Researcher: The target is a Streptomyces peptidoglycan binding-like domain-containing protein.

Target sequence: MTHHHKAATVLAAGLLAATAATGVAATTASAAEPTAPSVSASCSWRTNLGFYCGYDTRNVYSDYGDSGRQVKEIQALLRFRGIGIGPDGIDGRFGKDTRSAVKKFQRSWHLNDDGIVGPNTWTYLRTGV

Starting nanobody: EVQLVESGGGLVQAGGFLRLSCELRGSVSSSDGFAWFRQAPGKEREFVAGMGLNTFYAEFVKGRFTISRDNAKSTVYLQMSSLKPEDTAIYFCARHEPPRRRNPPSPPVYWGRGTQVTVSS

Modelled complex:
Amino acid sequence: MTHHHKAATVLAAGLLAATAATGVAATTASAAEPTAPSVSASCSWRTNLGFYCGYDTRNVYSDYGDSGRQVKEIQALLRFRGIGIGPDGIDGRFGKDTRSAVKKFQRSWHLNDDGIVGPNTWTYLRTGV
Amino acid sequence: EVQLVESGGGLVQAGGFLRLSCELRGSVSSSDGFAWFRQAPGKEREFVAGMGLNTFYAEFVKGRFTISRDNAKSTVYLQMSSLKPEDTAIYFCARHEPPRRRNPPSPPVYWGRGTQVTVSS
């Protein structure tokens, strides 16, 4: 192991003038702020389908415990409308957070809020605003 | 009967601003969803902005447009800024009513006639 040349310098604070400039950059590093809609989940309107977020064009019945691209599509369609889907994001796993988001969506449309994505819930995910 | 009347379209130079209005005639509920769509000649209608539980936007908007509403005036707006020639289209207002019963086959939708927006380079 070479000594941090210093390496030292460990890079770290190092190097004052530069660190001064880079240190200030940290003040703007609030990039952790969630601001824009998910880029990986951008959704567009398609004739004959409705909203499509890039994961699955099929409207597969989905419930707690399911996984796959259809679950990613559900999660993306919910997030697109600003409904929180939990910290794991669009992970394709239909867990508690996805079920809660589905129920919130269903309630906003006066659907049965059973947390199950069947034909009626799919229709509203695809075409409802 | 619900009617939607769009206005505010016109000719504007690139980089310009427009505010589209959609006057809502008839009963308006706080639970109604509203949207703006657009259609250029020879193209399919595409989503621009929506206001349901939250506001949300098509990717191409990139912060340039804002949907809002004024309940006192029964009006929904689309504030458009940094307009580009590719924004040239007929803009349509849409109203999505919550269904009267659970598990309906599709949401009721009402469309306006549209208002033309033309952005010159």

Modeller: Every structure and binding effect here is computed rather than measured.

Researcher: Numbering each chain sequentially, binder A35 touches target V129, and L53 in CDR2 touches target I83 and K104. How do A35L and L53Q alter recognition?

Modeller: Predicted recognition worsens greatly. L35 still meets target V129, but the binder shifts and Q53 moves to target W109 and V129. Losing leucine's hydrophobic packing may contribute.

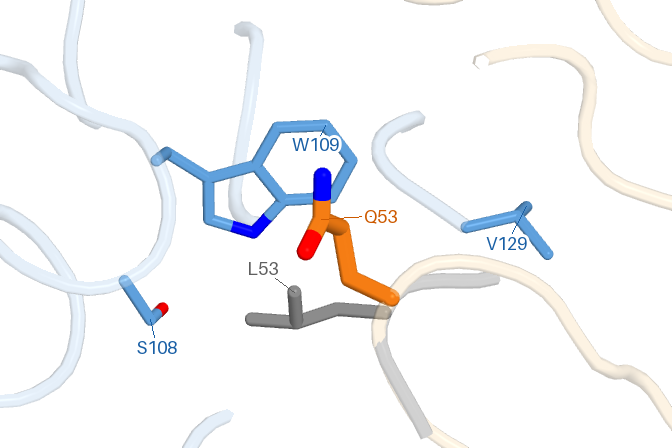
L53Q near target S108, W109 and V129, poses overlaid, with the old side chain gray, the new orange and the target blue. Only one of the repeated predictions is pictured each time, with dashes for its possible hydrogen bonds; some don't hold up in repeat predictions, and the text doesn't count them.

Researcher: In CDR2, G52 grazes target V129, and N54 hydrogen-bonds to the target backbone at R81 and G82. Is G52V with N54Y enhancing, neutral or detrimental?

Modeller: Strongly detrimental, as modelled. V52 reaches target W109, but tyrosine loses both hydrogen bonds, a plausible cost.

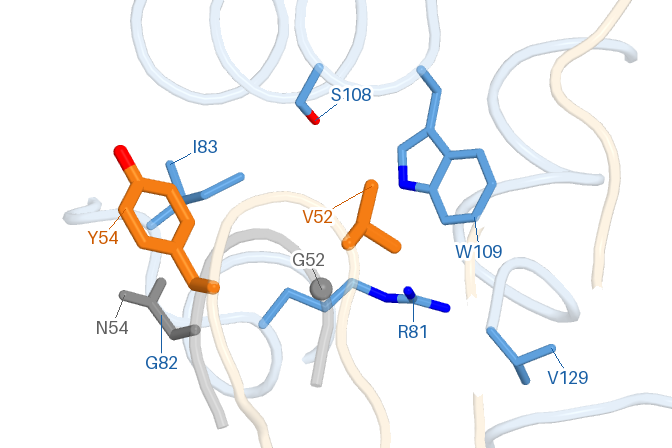
N54Y and G52V near target R81, G82, W109 and V129.

Researcher: F56 in CDR2 lies against target F80, R81 and V129; E97 in CDR3 brushes target W109. Would F56I with E97P lower binding?

Modeller: Yes, it is predicted to drop sharply. The pose changes, I56 loses target V129, and P97 makes no lasting contact. Isoleucine may be too small, or proline may distort CDR3.

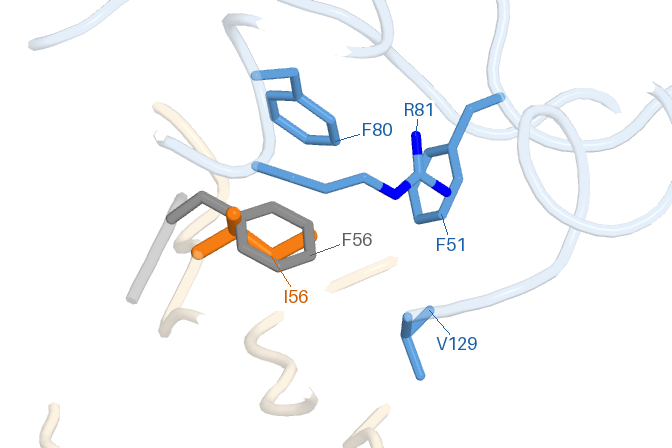
F56I near target F51, F80, R81 and V129.

Researcher: S31 in CDR1 has no stable contact, while P107 in CDR3 touches target W109 and Y124. Characterise S31L with P107L.

Modeller: Improved predicted binding, making this mutant the reference. L31 meets target H110, and L107 meets target Y124 and T127. Either leucine's packing could explain it.

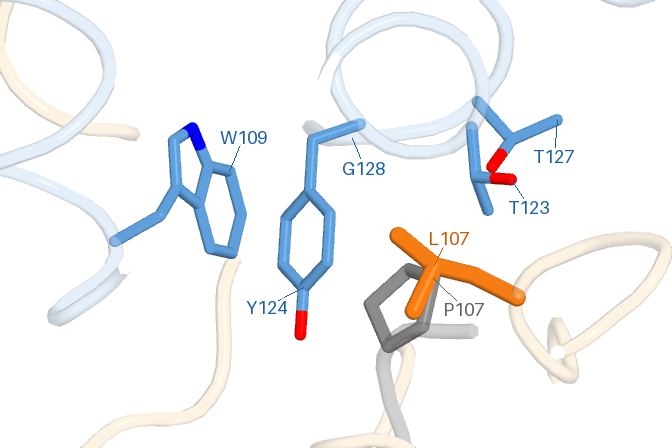
P107L near target W109, Y124 and T127.

Researcher: Binder G52 now shares a backbone hydrogen bond with target V129; V109 in CDR3 has no steady partner. What do G52V and V109I do to recognition?

Modeller: It worsens in the prediction. V52 meets target W109 and V129, and I109 meets target W45. In both G52V mutants, binder L53 loses target I83 and F56 loses target V129, suggesting valine displaces its neighbours.

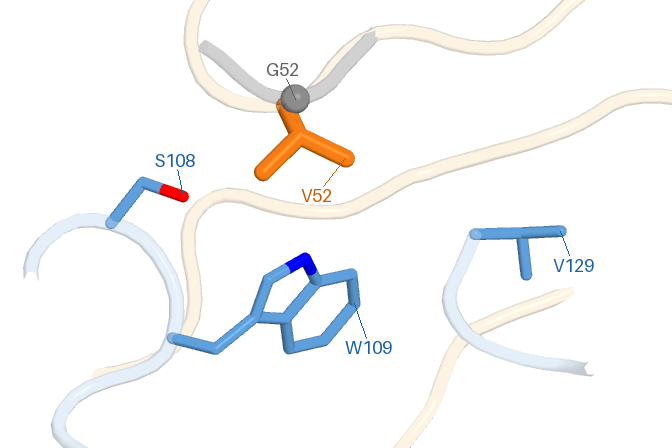
G52V near target S108, W109 and V129, poses overlaid.

Researcher: Binder F56 touches target F51, F80, R81 and V129, and the backbone of R102 in CDR3 bonds to target N120. How would you classify F56L with R102K?

Modeller: Very detrimental to predicted affinity. L56 loses target F51, K102 disengages, and the binder shifts. Leucine may be a poor replacement for a ring among aromatic residues.

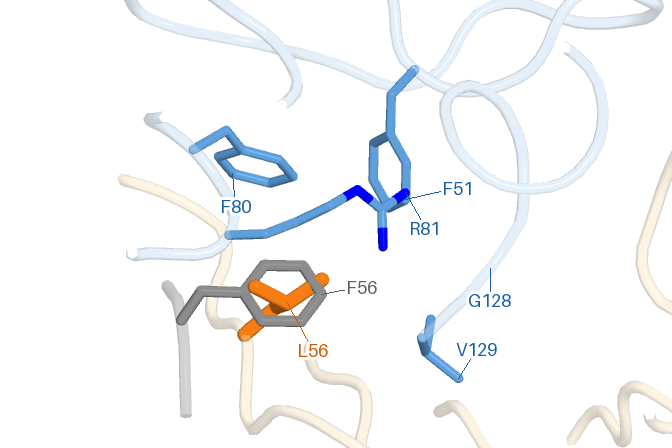
F56L near target F51, F80, R81 and V129.

Researcher: Binder L53 rests on target I83, K104 and S108, and L107 on target Y124 and T127. Assuming L53E and L107R, does binding drop?

Modeller: Yes, a steep drop is expected. E53 retains only target S108, and binder R107 has no stable contact. Charges probably suit these packing sites poorly, despite the nearby target lysine.

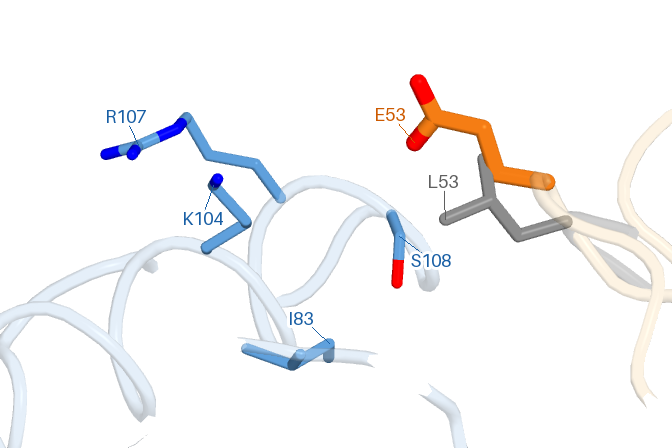
L53E near target I83, K104 and S108.

Researcher: Binder N54 bonds to target R81's backbone, and Y57 in CDR2 skims target F80. What is the outcome of N54F with Y57D?

Modeller: Impaired binding is predicted. F54 leans on target G82 without the hydrogen bond, while D57 stays peripheral. The packing may not repay the lost bond.

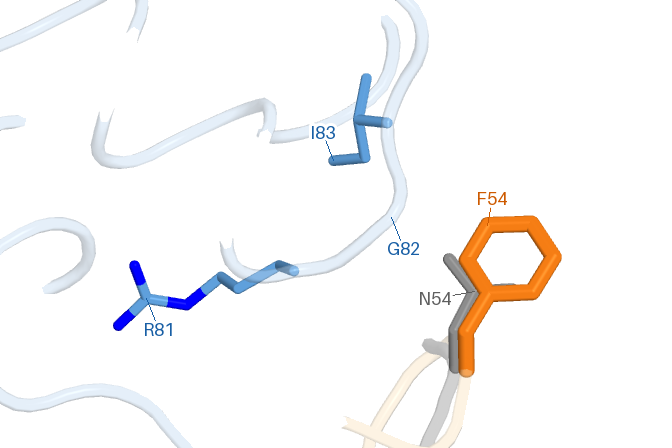
N54F near target R81, G82 and I83.

Researcher: Starting from those same contacts, how do N54R and Y57L affect recognition?

Modeller: Modelled recognition is much worse. R54 bonds to target G82's backbone, but the binder moves and F56 loses target R81. Arginine may be too long to preserve the fit.

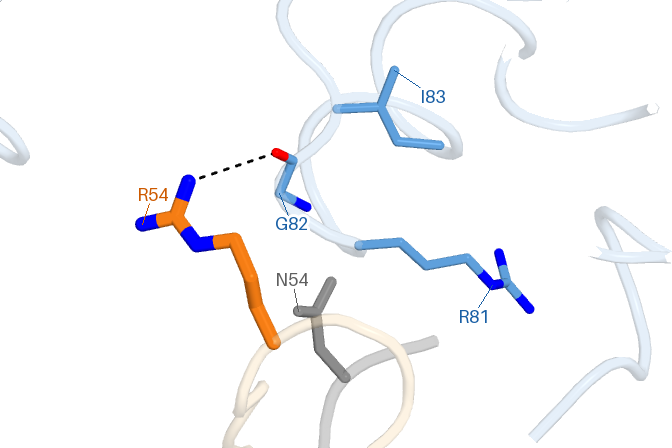
N54R near target R81, G82 and I83.

Researcher: Binder G52 has its backbone bond to target V129, and S106 in CDR3 grazes target T123. Classify G52K with S106E.

Modeller: Enhancing, by prediction, and this becomes the reference. In a shifted pose, K52 lies along target S108, W109 and V129 and bonds to S108's backbone; E106 only brushes target Y124. Lysine's flexible carbon chain and polar tip may suit this site, though its effect isn't isolated.

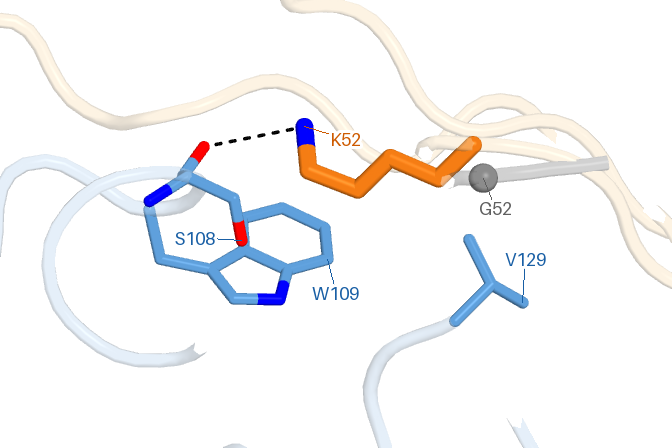
G52K near target S108, W109 and V129, poses overlaid.

Researcher: Binder L53 contacts target I83, K104 and S108, and F56 covers target F80, R81 and V129. Would L53E with F56E weaken binding?

Modeller: Yes, severely in the prediction. The mutant cannot be placed reliably, so its contacts are unknown. Burying two carboxylates would probably be costly.

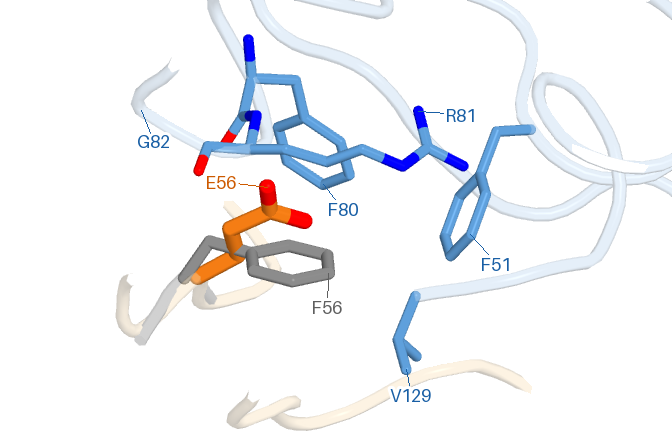
F56E overlaid on the reference pose near target F80, R81 and V129.

Researcher: Binder L31 touches target H110. H96 in CDR3 touches target W109, G128 and V129, bonding to V129's backbone. Characterise L31S with H96F.

Modeller: Computed binding improves, and both substitutions enter the reference. F96 keeps those packing partners without the bond, S31 makes only faint contact, and binder N103 gains a backbone bond to target H110. A nonpolar ring may fit this patch better.

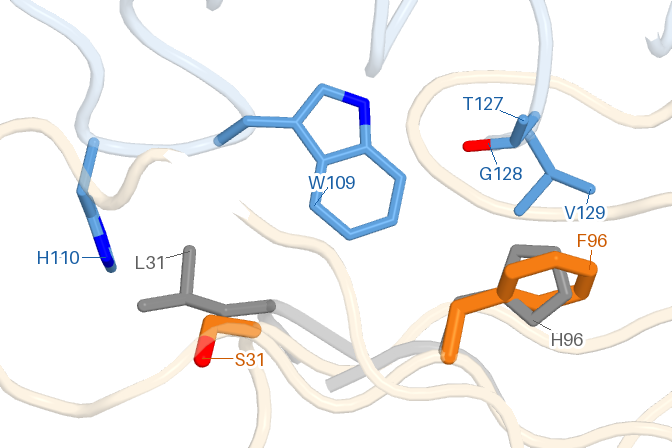
H96F and L31S near target W109, H110, G128 and V129.

Researcher: Binder Y57 skims target F80, and R102 now skims target H110 and N112. How do Y57M and R102E change recognition?

Modeller: Predicted recognition is about the same, so the reference stays. Both contacts remain faint, while binder S31 gains a hydrogen bond to target H110. Their peripheral location may explain the tolerance.

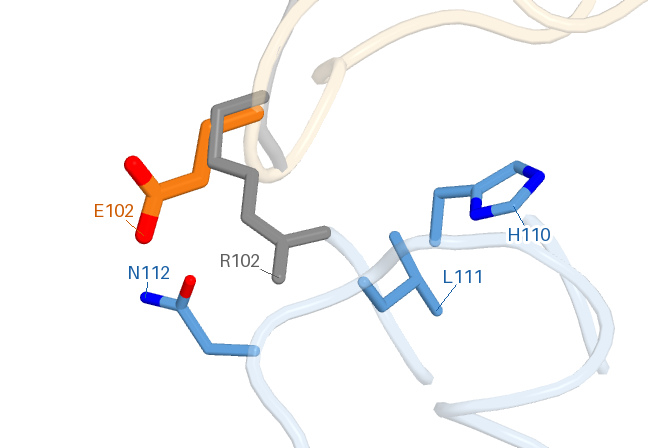
R102E near target H110, L111 and N112.

Researcher: G50 in CDR2 grazes target V129, and N103 in CDR3 hydrogen-bonds with target H110, N112 and N120. Is G50F with N103H enhancing, neutral or detrimental?

Modeller: Highly detrimental, as computed, with no dependable pose to explain why. Phenylalanine might not fit in glycine's space.

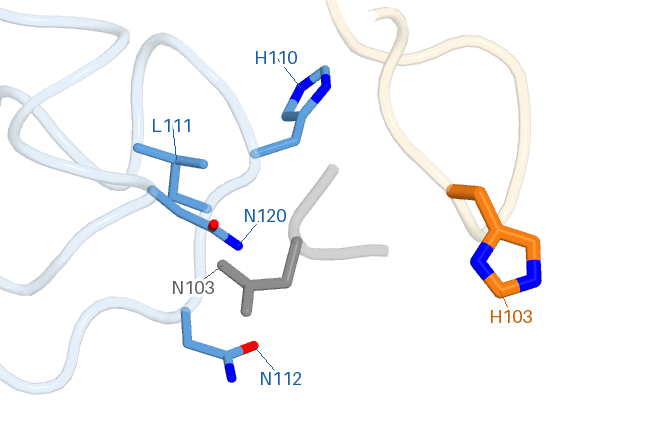
N103H overlaid on the reference pose near target H110, N112 and N120.

Researcher: Binder K52 engages target S108, W109 and V129, while Y57 brushes target F80. Does binding fall with K52G and Y57I?

Modeller: Yes, it is predicted to fall a long way. G52 scarcely reaches target V129, the pose moves, and binder F96 loses target W109. This supports a role for lysine, although Y57I may contribute.

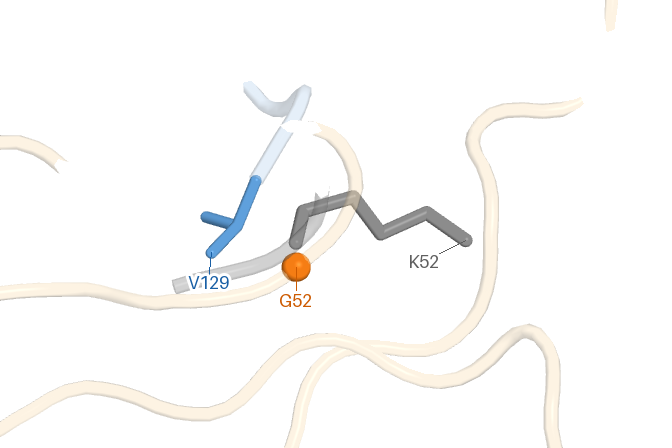
K52G near target V129, poses overlaid.

Researcher: In CDR3, P98 rests on target W109, and N103 bonds with target H110, N112 and N120. What follows from P98V with N103R?

Modeller: Essentially unchanged predicted binding, so the reference holds. The binder shifts and R103 disengages, but V98 adds target H110 and L107 regains target T127. That packing may offset the lost bonds.

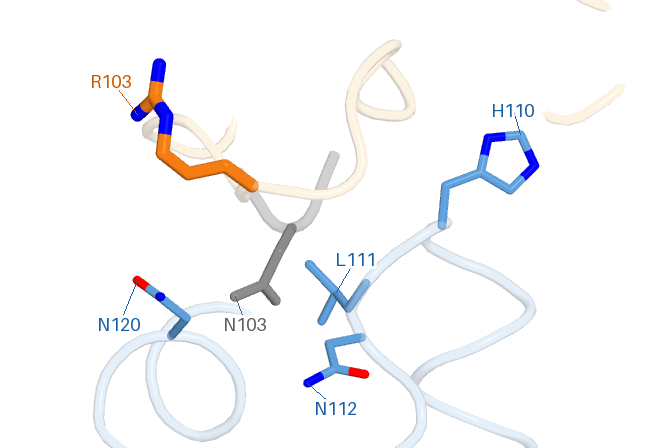
N103R near target H110, N112 and N120.

Researcher: Binder F96 sits against target W109, G128 and V129; P99 in CDR3 grazes target Y124. How do F96T and P99V alter recognition?

Modeller: Recognition is predicted to worsen. T96 bonds to the target backbone at T127 and V129, and V99's backbone to target Y124, but the binder shifts and its K52 and F56 lose target V129. The new bonds apparently cannot replace that packing.

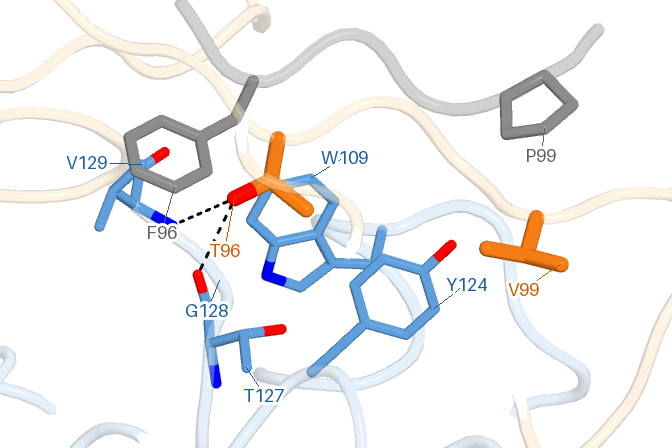
F96T and P99V near target W109, Y124, T127 and V129.

Researcher: Which design is best overall?

Modeller: The one carrying G52K, H96F, S106E and P107L, with a confidently modelled interface and far better predicted binding than the start: EVQLVESGGGLVQAGGFLRLSCELRGSVSSSDGFAWFRQAPGKEREFVAGMKLNTFYAEFVKGRFTISRDNAKSTVYLQMSSLKPEDTAIYFCARFEPPRRRNPPELPVYWGRGTQVTVSS

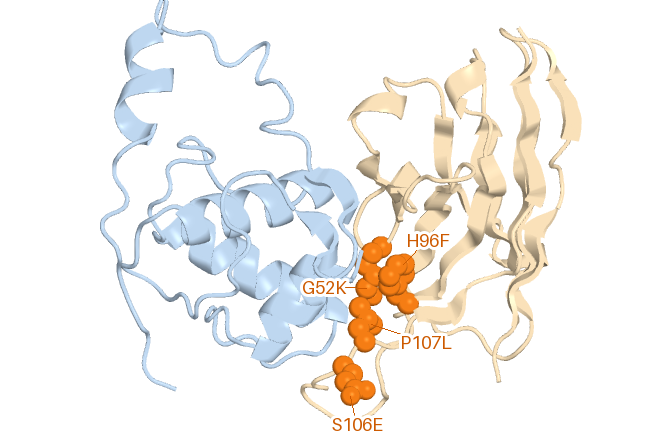
The final complex, target pale blue and binder pale orange, with side chains that differ from the start as orange spheres.

Researcher: What does this target want from a binder?

Modeller: Substitutions come in pairs, so individual preferences are inferred. In CDR2, the predictions favor lysine at 52 along target S108 and W109, leucine at 53 against target I83, a compact hydrogen-bonding asparagine at 54, and an aromatic ring at 56 over target F80, R81 and V129. In CDR3, they favor phenylalanine at 96 and leucine at 107, around target W109 and Y124. Framework F37 and F47, never varied, supply aromatic contacts with target W45, F51 and F80.

Binder positions 57, 98, 102 and 103 tolerate some changes. The predictions disfavor glutamate at 53 or 56, smaller aliphatic residues at 56, valine at 52, bulky residues at 54, and trading the ring at 96 for extra hydrogen bonds.